The target is a pentapeptide repeat domain protein from Acaryochloridaceae.

Target sequence: MRLLVYDQSRDHFALNSIHLDRGEAMMTVMNRDDFVAQYASGKRDFAGANLRGIALSEMDLSAVNFQDVYLAGADLESVDLGEANLQGSNLRGADLGGAFLQSANLKGADLRGANLMGADLREAELSDARLAAADYDRNTHFPTGFHPETAKMHLVS

Starting minibinder sequence: MKKLTDEEKAREEFREFKAESFLEFEEILEEMKGLSPDELYKRAEEIFEKRVKKYEKETGKPMPKEYVEEFGRQFKRQVEAFVLD

Backbone model:
């Protein structure tokens, strides 16, 4: 009982502290309204942007430059990222369910724990991508020669 | 594109809740680095239950069964990715 009480107090305290400390000191997070305004103005190069947790579902972002972007936990459901540059991006736990990723550059991207159920990854470049614990299903389409079991992905029936 | 239905509004709120929960839980998991697998999974289950209760407190309604399953899959992926790291 004592250990559980102390653990929960530390968890709660540490979470609150991290939230307070992570703002401007780490990287300014771009919110959805700001991203959408810049995208609508014609900006296509967001390399290195901090988009963690952003909601971009169903947007047409084809050919966008997302090199080295931080998209951990982002809602990218049904997004069009065809031909996008996602090289080196952090997509940990991102929801890419039903996303269009045909011919996207995902070299070195971190997709661990992402949802890729129903995603279209045909002709995507997946060299050096990390996919352990990512979900896929029978509707997910992979590039020729890619083997999700070897990448430690999880098949959802 | 004018007014969201109640269902569409609830769906958007749930997606925001999932993203926020993922980011907060990433920090909590990092602090649990070094726990045995059994302790890690026990703590993870407690944290998941707490987040579901937070959703119910904030919305005033039980989390829909479909949402619990979807949120649980996201959480399971996150924990597995952390363990394999």
């Amino acid at each position: 009982m004592r250990l559980l009480v102390y653990d929960q107090s530390r968890d709660h305290f540490a979470l609150n502290s991290i939230h307070l400390d992570r703002g401007e000191a780490m990287m300014t997070v771009m919110n959805r309204d700001d991203f959408v305004a810049q995208y609508a103005s014609g900006k296509r190069d967001f390399a290195g942007a901090n988009l963690r947790g952003i909601a971009l579902s169903e947007m047409d972002l084809s050919a966008v430059n997302f090199q080295d972007v931080y998209l951990a936990g982002a809602d990218l459901e049904s997004v069009d990222l065809g031909e996008a540059n996602l090289q080196g991006s952090n997509l940990r736990g991102a929801d890419l369910g039903g996303a269009f990723l045909q011919s996207a550059n995902l070299k070195g991207a971190d997709l661990r724990g992402a949802n890729l159920m129903g995603a279209d990854l045909r002709e995507a470049e997946l060299s050096d991508a990390r996919l352990a614990a990512a979900d896929y299903d029978r509707n997910t389409h992979f590039p020729t020669g890619f083997h999700p079991e070897t990448a430690k992905m999880h098949l959802v029936s | 594109m004018k007014k969201l239905t109640d269902e569409e509004k609830a769906r958007e709120e749930f997606r925001e809740f999932k993203a926020e929960s993922f980011l907060e839980f990433e920090e909590i998991l990092e602090e649990m680095k070094g726990l045995s697998p059994d302790e890690l999974y026990k703590r993870a289950e407690e944290i998941f239950e707490k987040r579901v209760k937070k959703y119910e407190k904030e919305t005033g309604k039980p989390m829909p069964k479909e949402y619990v399953e979807e949120f649980g899959r996201q959480f399971k992926r996150q924990v597995e990715a952390f363990v394999l790291d």

Every structure and outcome described here is a computed prediction, and none was measured in the lab.

## Round 1

As a result of E27D/E31R, predicted affinity held about level. In the binder's first helix, Glu27 had only grazed the target's Leu15 and Arg52, and Glu31 its Arg10 and Ala14. The binder shifted, and neither replacement found a lasting partner. These positions seemed peripheral, and the starting design remained the reference, the best design so far.

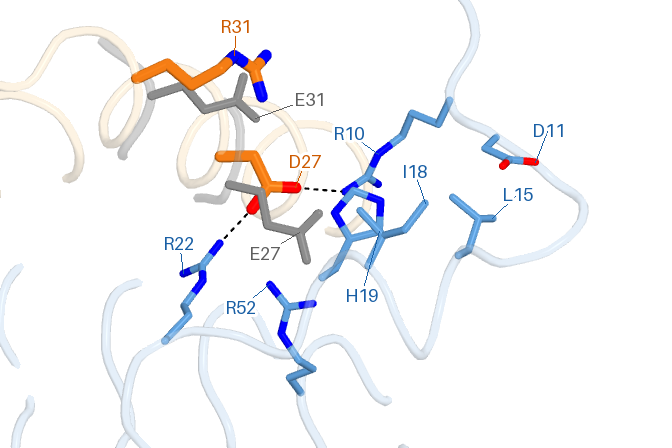
E27D/E31R near target Arg10, Leu15 and Arg52, with old side chains gray, new ones orange and target residues blue. Dashes in these pictures mark polar contacts in a single prediction; the description keeps to bonds found in a majority of the models.

## Round 2

For the R15K/E80D variant, binding to the target probably improved. Arg15, in the first helix, had packed on the target's Asp75 and formed salt bridges with Asp75 and Glu77. In a shifted pose, lysine kept these contacts and added a hydrogen bond to target Ser57. Asp80, in the third helix, merely brushed target Ala133, as Glu80 had. The hydrogen bond was a plausible source of the gain, though neither mutation was tested alone. Both entered the reference.

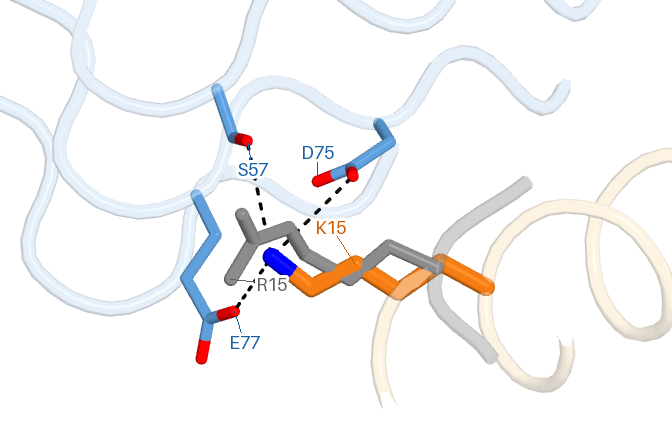
R15K with target Ser57, Asp75 and Glu77.

## Round 3

With E27N/E46I, the binder may well have bound about as before. Neither glutamate had a stable contact in the reference. The pose moved, bringing Asn27 against the target's Ile18 and Ile46, in the second helix, against its Tyr6. Extra contacts thus brought no clear advantage, and the reference stood.

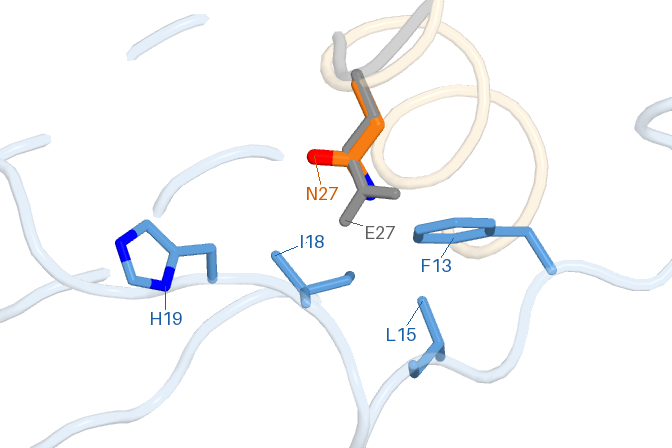
E27N with target Phe13, Leu15, Ile18 and His19.

## Round 4

F22L/E46M probably made a far worse binder and was dropped. The variant could not be placed reliably on the target. Phe22, in the first helix, had lain across the target's Ala72, Gly73, Arg92 and Gly93, whereas Glu46 had no regular partner. Glycines leave backbone exposed for a flat ring to rest on, so the smaller, branched leucine was the likelier culprit.

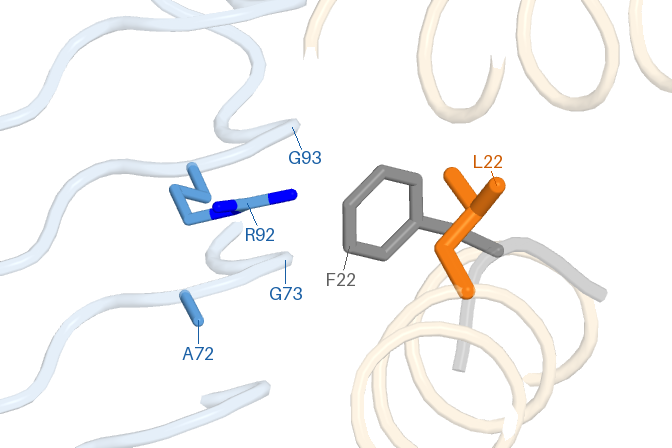
F22L with target Ala72, Gly73, Arg92 and Gly93.

## Round 5

Against the reference, A19I/L84E was predicted to give a better binder. In the first helix, Ala19 had packed only on target Gly53, while isoleucine also reached Asp75. In the third, Leu84 had skimmed target Ala132 and Ala133, while glutamate packed on Ala132 and formed a salt bridge with Lys152.

As the pose adjusted, the binder's Leu23 gained contact with Gly53, and its Glu26 swapped target Arg92 for Arg52 as a salt-bridge partner. Fuller packing and the new charge pair could each have helped, and both mutations were carried forward.

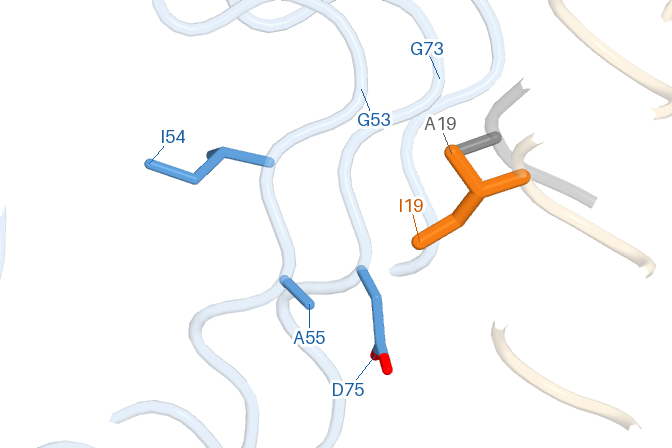
A19I with target Gly53, Ala55, Gly73 and Asp75.

## Round 6

The F22Y/A44Q variant showed reduced predicted binding and was not kept. Tyrosine still covered the target's Ala72, Gly73 and Gly93, but hydrogen-bonded to the backbone of Arg92, a residue that phenylalanine had packed against. Position 44, in the second helix, stayed out of contact. The binder shifted, its Ala81 backbone gained a hydrogen bond to Arg92, and Glu84 lost target Lys152. Accommodating the hydroxyl may have cost more than the new bonds repaid.

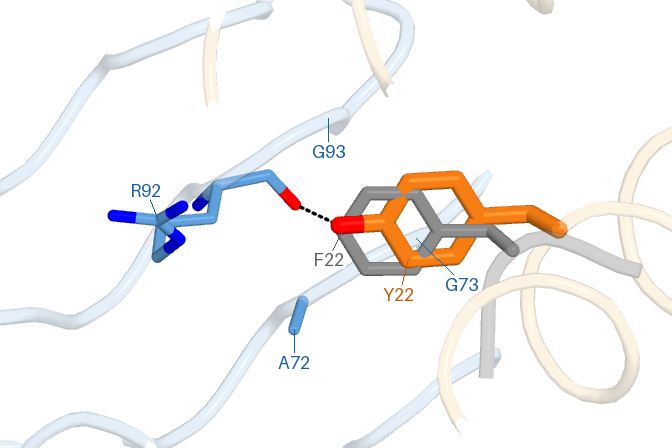
F22Y with target Ala72, Gly73, Arg92 and Gly93.

## Round 7

As a result of E24R/K76R, computed affinity barely changed, so the reference stayed. Glu24, in the first helix, had no steady partner, and arginine there just grazed target Leu15. Lys76, in the third helix, had brushed target His154. In the altered pose, Arg76 hydrogen-bonded to it and formed a salt bridge with target Asp135. The contacts did not explain why this brought no benefit.

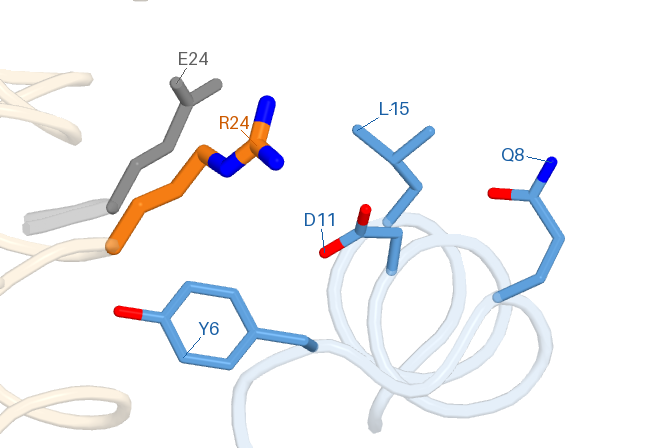
E24R with target Tyr6, Gln8, Asp11 and Leu15.

## Round 8

For the E26R/D85H variant, binding probably deteriorated sharply, and the pair was discarded. No dependable pose emerged. Glu26 had paired with the target's Arg52, and Asp85, at the binder's C-terminus, with its Arg92 and Arg112. Arginine reversed the first charge and histidine largely neutralized the second, which presumably left the binder poorly matched to this positive stretch of the target.

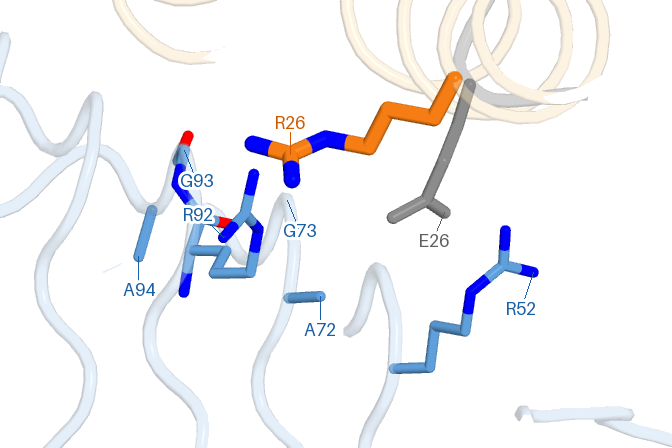
E26R, laid onto the reference pose, with target Arg52, Ala72 and Arg92.

## Round 9

With E31S/E70H, the binder may well have bound far less avidly, and the reference was retained. Glu31 had lightly touched the target's Leu3, Leu4 and Val5, which serine no longer did. Glu70, in the third helix, had sat near the like-charged target Asp95, and histidine only brushed Asp95 and Asn115.

Removing a repulsion should help in principle, but the binder moved and lost the salt bridges from its Arg11 to target Glu77 and from its Glu26 to Arg52. Those distant losses may have outweighed any local relief.

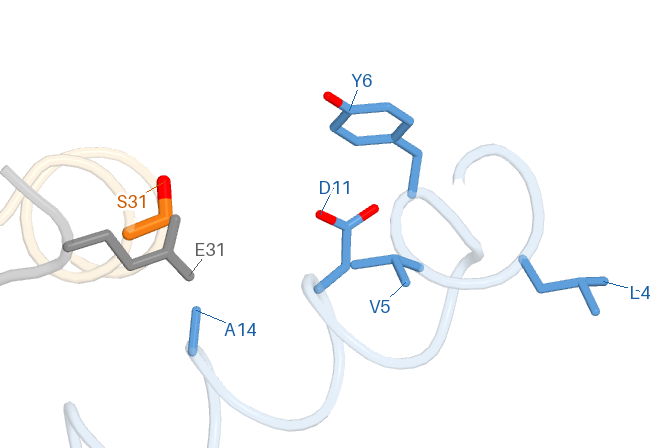
E31S with target Leu4, Val5, Tyr6 and Ala14.

## Round 10

I19Y/E84Y probably produced a much poorer binder, with no trustworthy pose, and was set aside. Ile19 had fitted against the target's Gly53 and Asp75, where tyrosine may have been too bulky. Glu84 had packed on target Ala132 and paired with Lys152, a salt bridge that uncharged tyrosine cannot make. Either mutation could have been responsible.

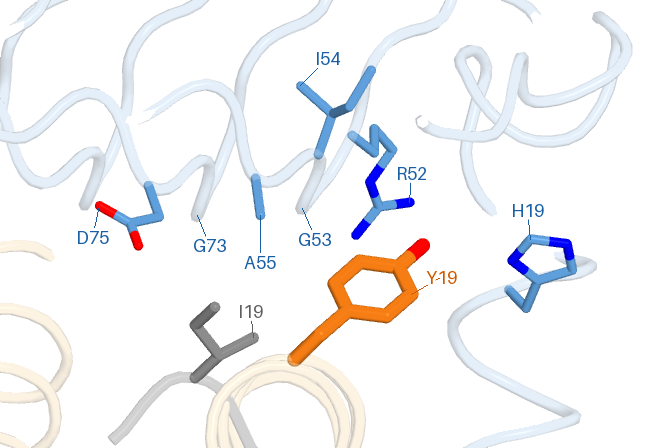
I19Y with target Arg52, Gly53, Ala55 and Asp75.

## Round 11

Against the reference, F22L/R77L was predicted to leave the binder far weaker, so it went no further. Its placement was uncertain. Besides Phe22's ring, it gave up Arg77 in the third helix, which had packed along the target's Gly113, Ala114, Asn115 and Asp135, hydrogen-bonded to the Gly113 backbone and formed a salt bridge with Asp135. Leucine offers neither polar interaction. Still, F22L had already featured in a large drop, so the cost of R77L itself remained unknown.

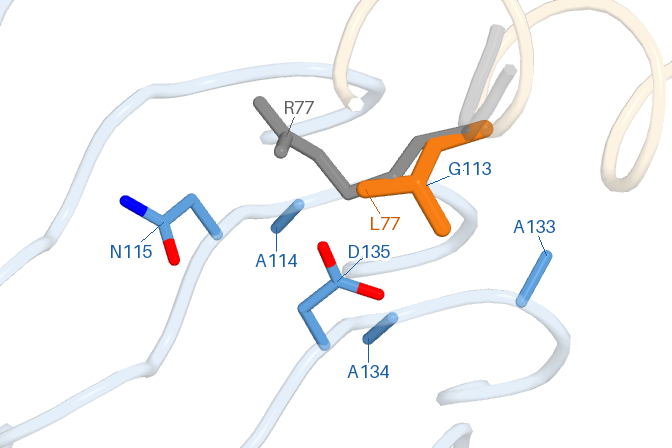
R77L, laid onto the reference pose, with target Gly113, Ala114, Asn115 and Asp135.

## Round 12

The K15D/K76F variant showed greatly reduced predicted binding, lacked a credible pose and was rejected. Lys15 had engaged the target's Ser57, Asp75 and Glu77, so aspartate would bring a negative charge to an already acidic patch. That repulsion seemed the likelier cause, since Lys76 had hardly touched target His154, although the phenylalanine could also have contributed.

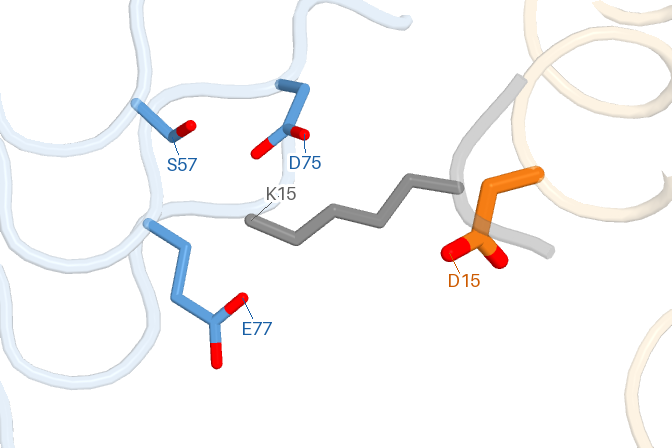
K15D with target Ser57, Asp75 and Glu77.

## Round 13

As a result of K15H/F22S, predicted affinity fell steeply, and neither mutation was kept. No convincing pose was found. Histidine is shorter than lysine and mostly uncharged, making it an unlikely partner for the target's Asp75 and Glu77. Serine has little surface with which to replace Phe22 over target Gly73 and Gly93. The two effects could not be separated.

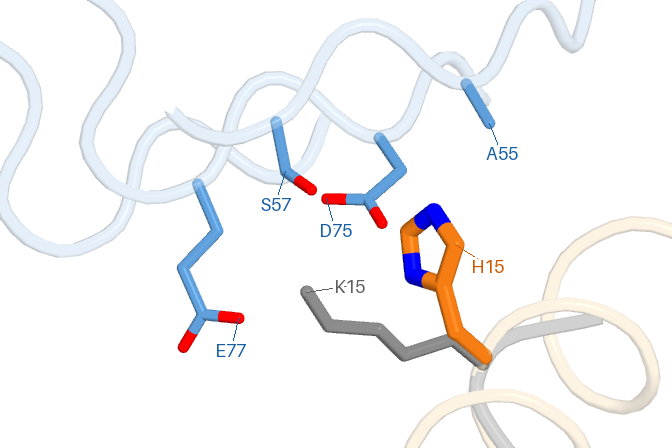
K15H, laid onto the reference pose, with target Ser57, Asp75 and Glu77.

## Round 14

For the E30M/A81Y variant, binding probably deteriorated, and the reference stood. In the first helix, methionine lost Glu30's faint contact with target Arg22. In the third, Ala81 had packed on target Arg112, and tyrosine spread onto Arg92 and Gly113 as well. The added packing did not explain the decline, though the ring may have crowded the arginines that partnered the binder's Asp85.

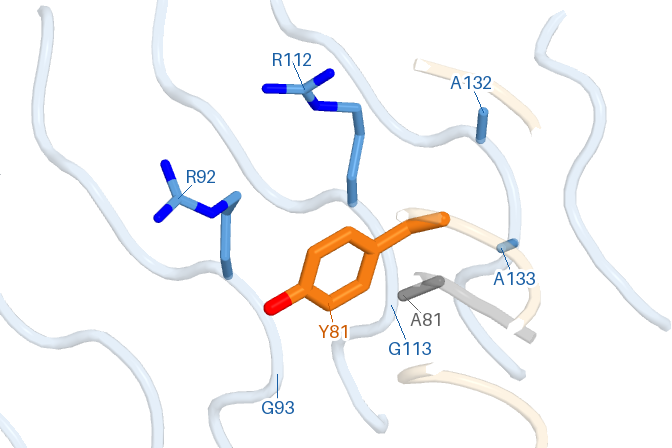
A81Y with target Arg92, Arg112 and Gly113.

## Round 15

With L23E/A81E, the binder may well have held the target far more weakly, and both mutations were dropped. The complex had no reliable pose. Leu23 had packed on the target's Arg52 and Gly53, and Ala81 on its Arg112. Glutamate looks like a natural partner for arginine, but arginine also has a hydrocarbon stem, and these sites may have needed nonpolar contact instead of a partly buried charge.

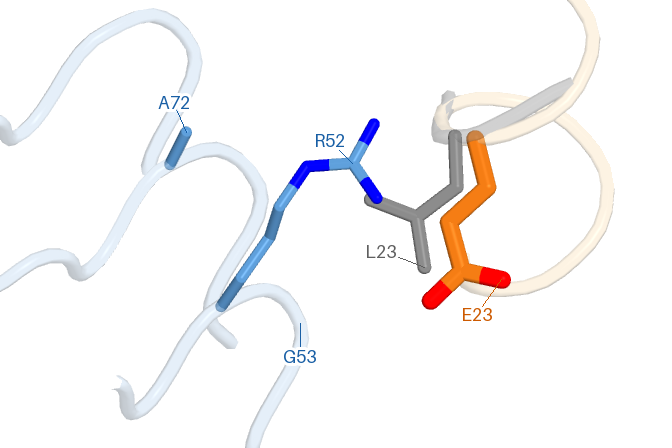
L23E, laid onto the reference pose, with target Arg52, Gly53 and Ala72.

## Round 16

L23I/K76H probably gave a worse binder and was not adopted. Isoleucine kept Leu23's contact with target Arg52 but lost Gly53. In a shifted pose, His76 packed on target Met1, where lysine had brushed His154, and the binder's Glu31 met target Phe13. Isoleucine branches closer to the backbone than leucine and may have fitted less well, with the new peripheral contacts failing to compensate.

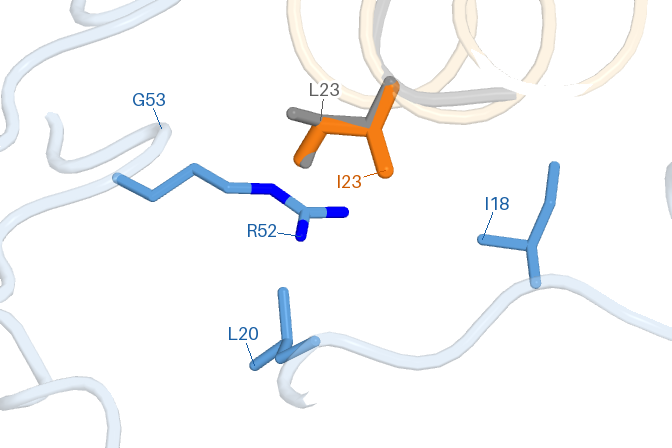
L23I with target Arg52 and Gly53, the old binder laid onto the new pose.

## Round 17

Against the reference, K15R/I19A was predicted to leave a far poorer binder, so these starting residues were not restored. Arg15 still bridged to the target's Asp75 and Glu77 and even hydrogen-bonded to Ser57, so that bond alone could not explain lysine's apparent advantage in round 2. Ala19 kept target Gly53 but lost Asp75.

The pose shifted, separating the binder's Leu23 from Gly53, its Glu26 from target Arg52 and its Arg73 from target Val156. Lys15 and Ile19, singly or together, seemed to seat the binder so that other contacts could form.

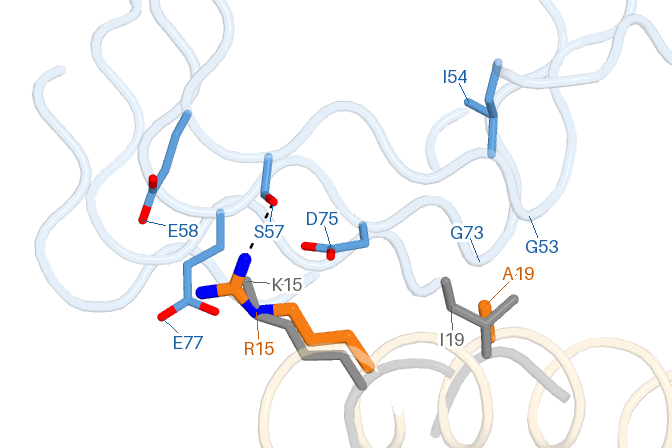
K15R/I19A with target Gly53, Ser57, Asp75 and Glu77.

## What the predictions favored

The best design came from round 5 and carried R15K/A19I/E80D/L84E. It had a confidently modelled interface and was predicted to bind far better than the starting design.

Final sequence: MKKLTDEEKAREEFKEFKIESFLEFEEILEEMKGLSPDELYKRAEEIFEKRVKKYEKETGKPMPKEYVEEFGRQFKRQVDAFVED

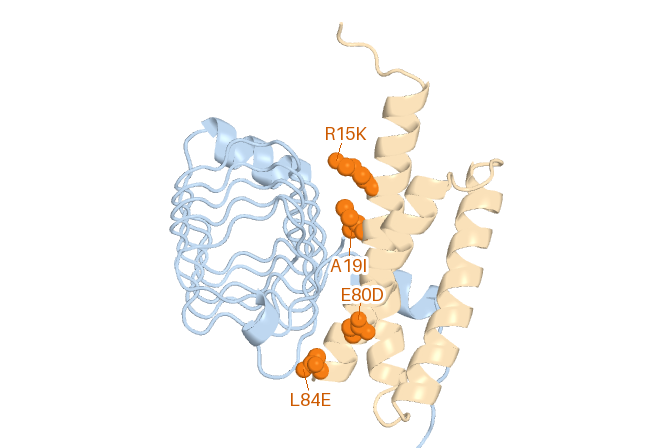
The final complex, with the target pale blue, the binder pale orange and side chains that differ from the start as orange spheres.

The predictions favored a binder that laid its first and third helices across the target's loops. Along the first helix, that meant positive residues at 11, 15 and 18 facing target Glu77, Asp75 and Asp95, with lysine preferred at 15. Nonpolar Ile19, Phe22 and Leu23 covered the glycine-rich surface around target Gly53, Gly73 and Gly93, and acidic Glu26 met Arg52.

On the other side, the favored design had Arg77 reaching target Gly113 and Asp135, Arg73 resting on Val156, and a small Ala81 against Arg112. It ended in acidic residues, Glu84 for target Lys152 and Asp85 for Arg92 and Arg112.

Because mutations came in pairs, individual preferences remained inferences. The predictions argued against replacing Phe22, removing or reversing the paired charges, putting charge at 23 or 81, and placing large rings at 19 or 81. Extra contacts at the margins brought no clear gain, and mattered less, it seemed, than keeping the central packing and salt bridges in register.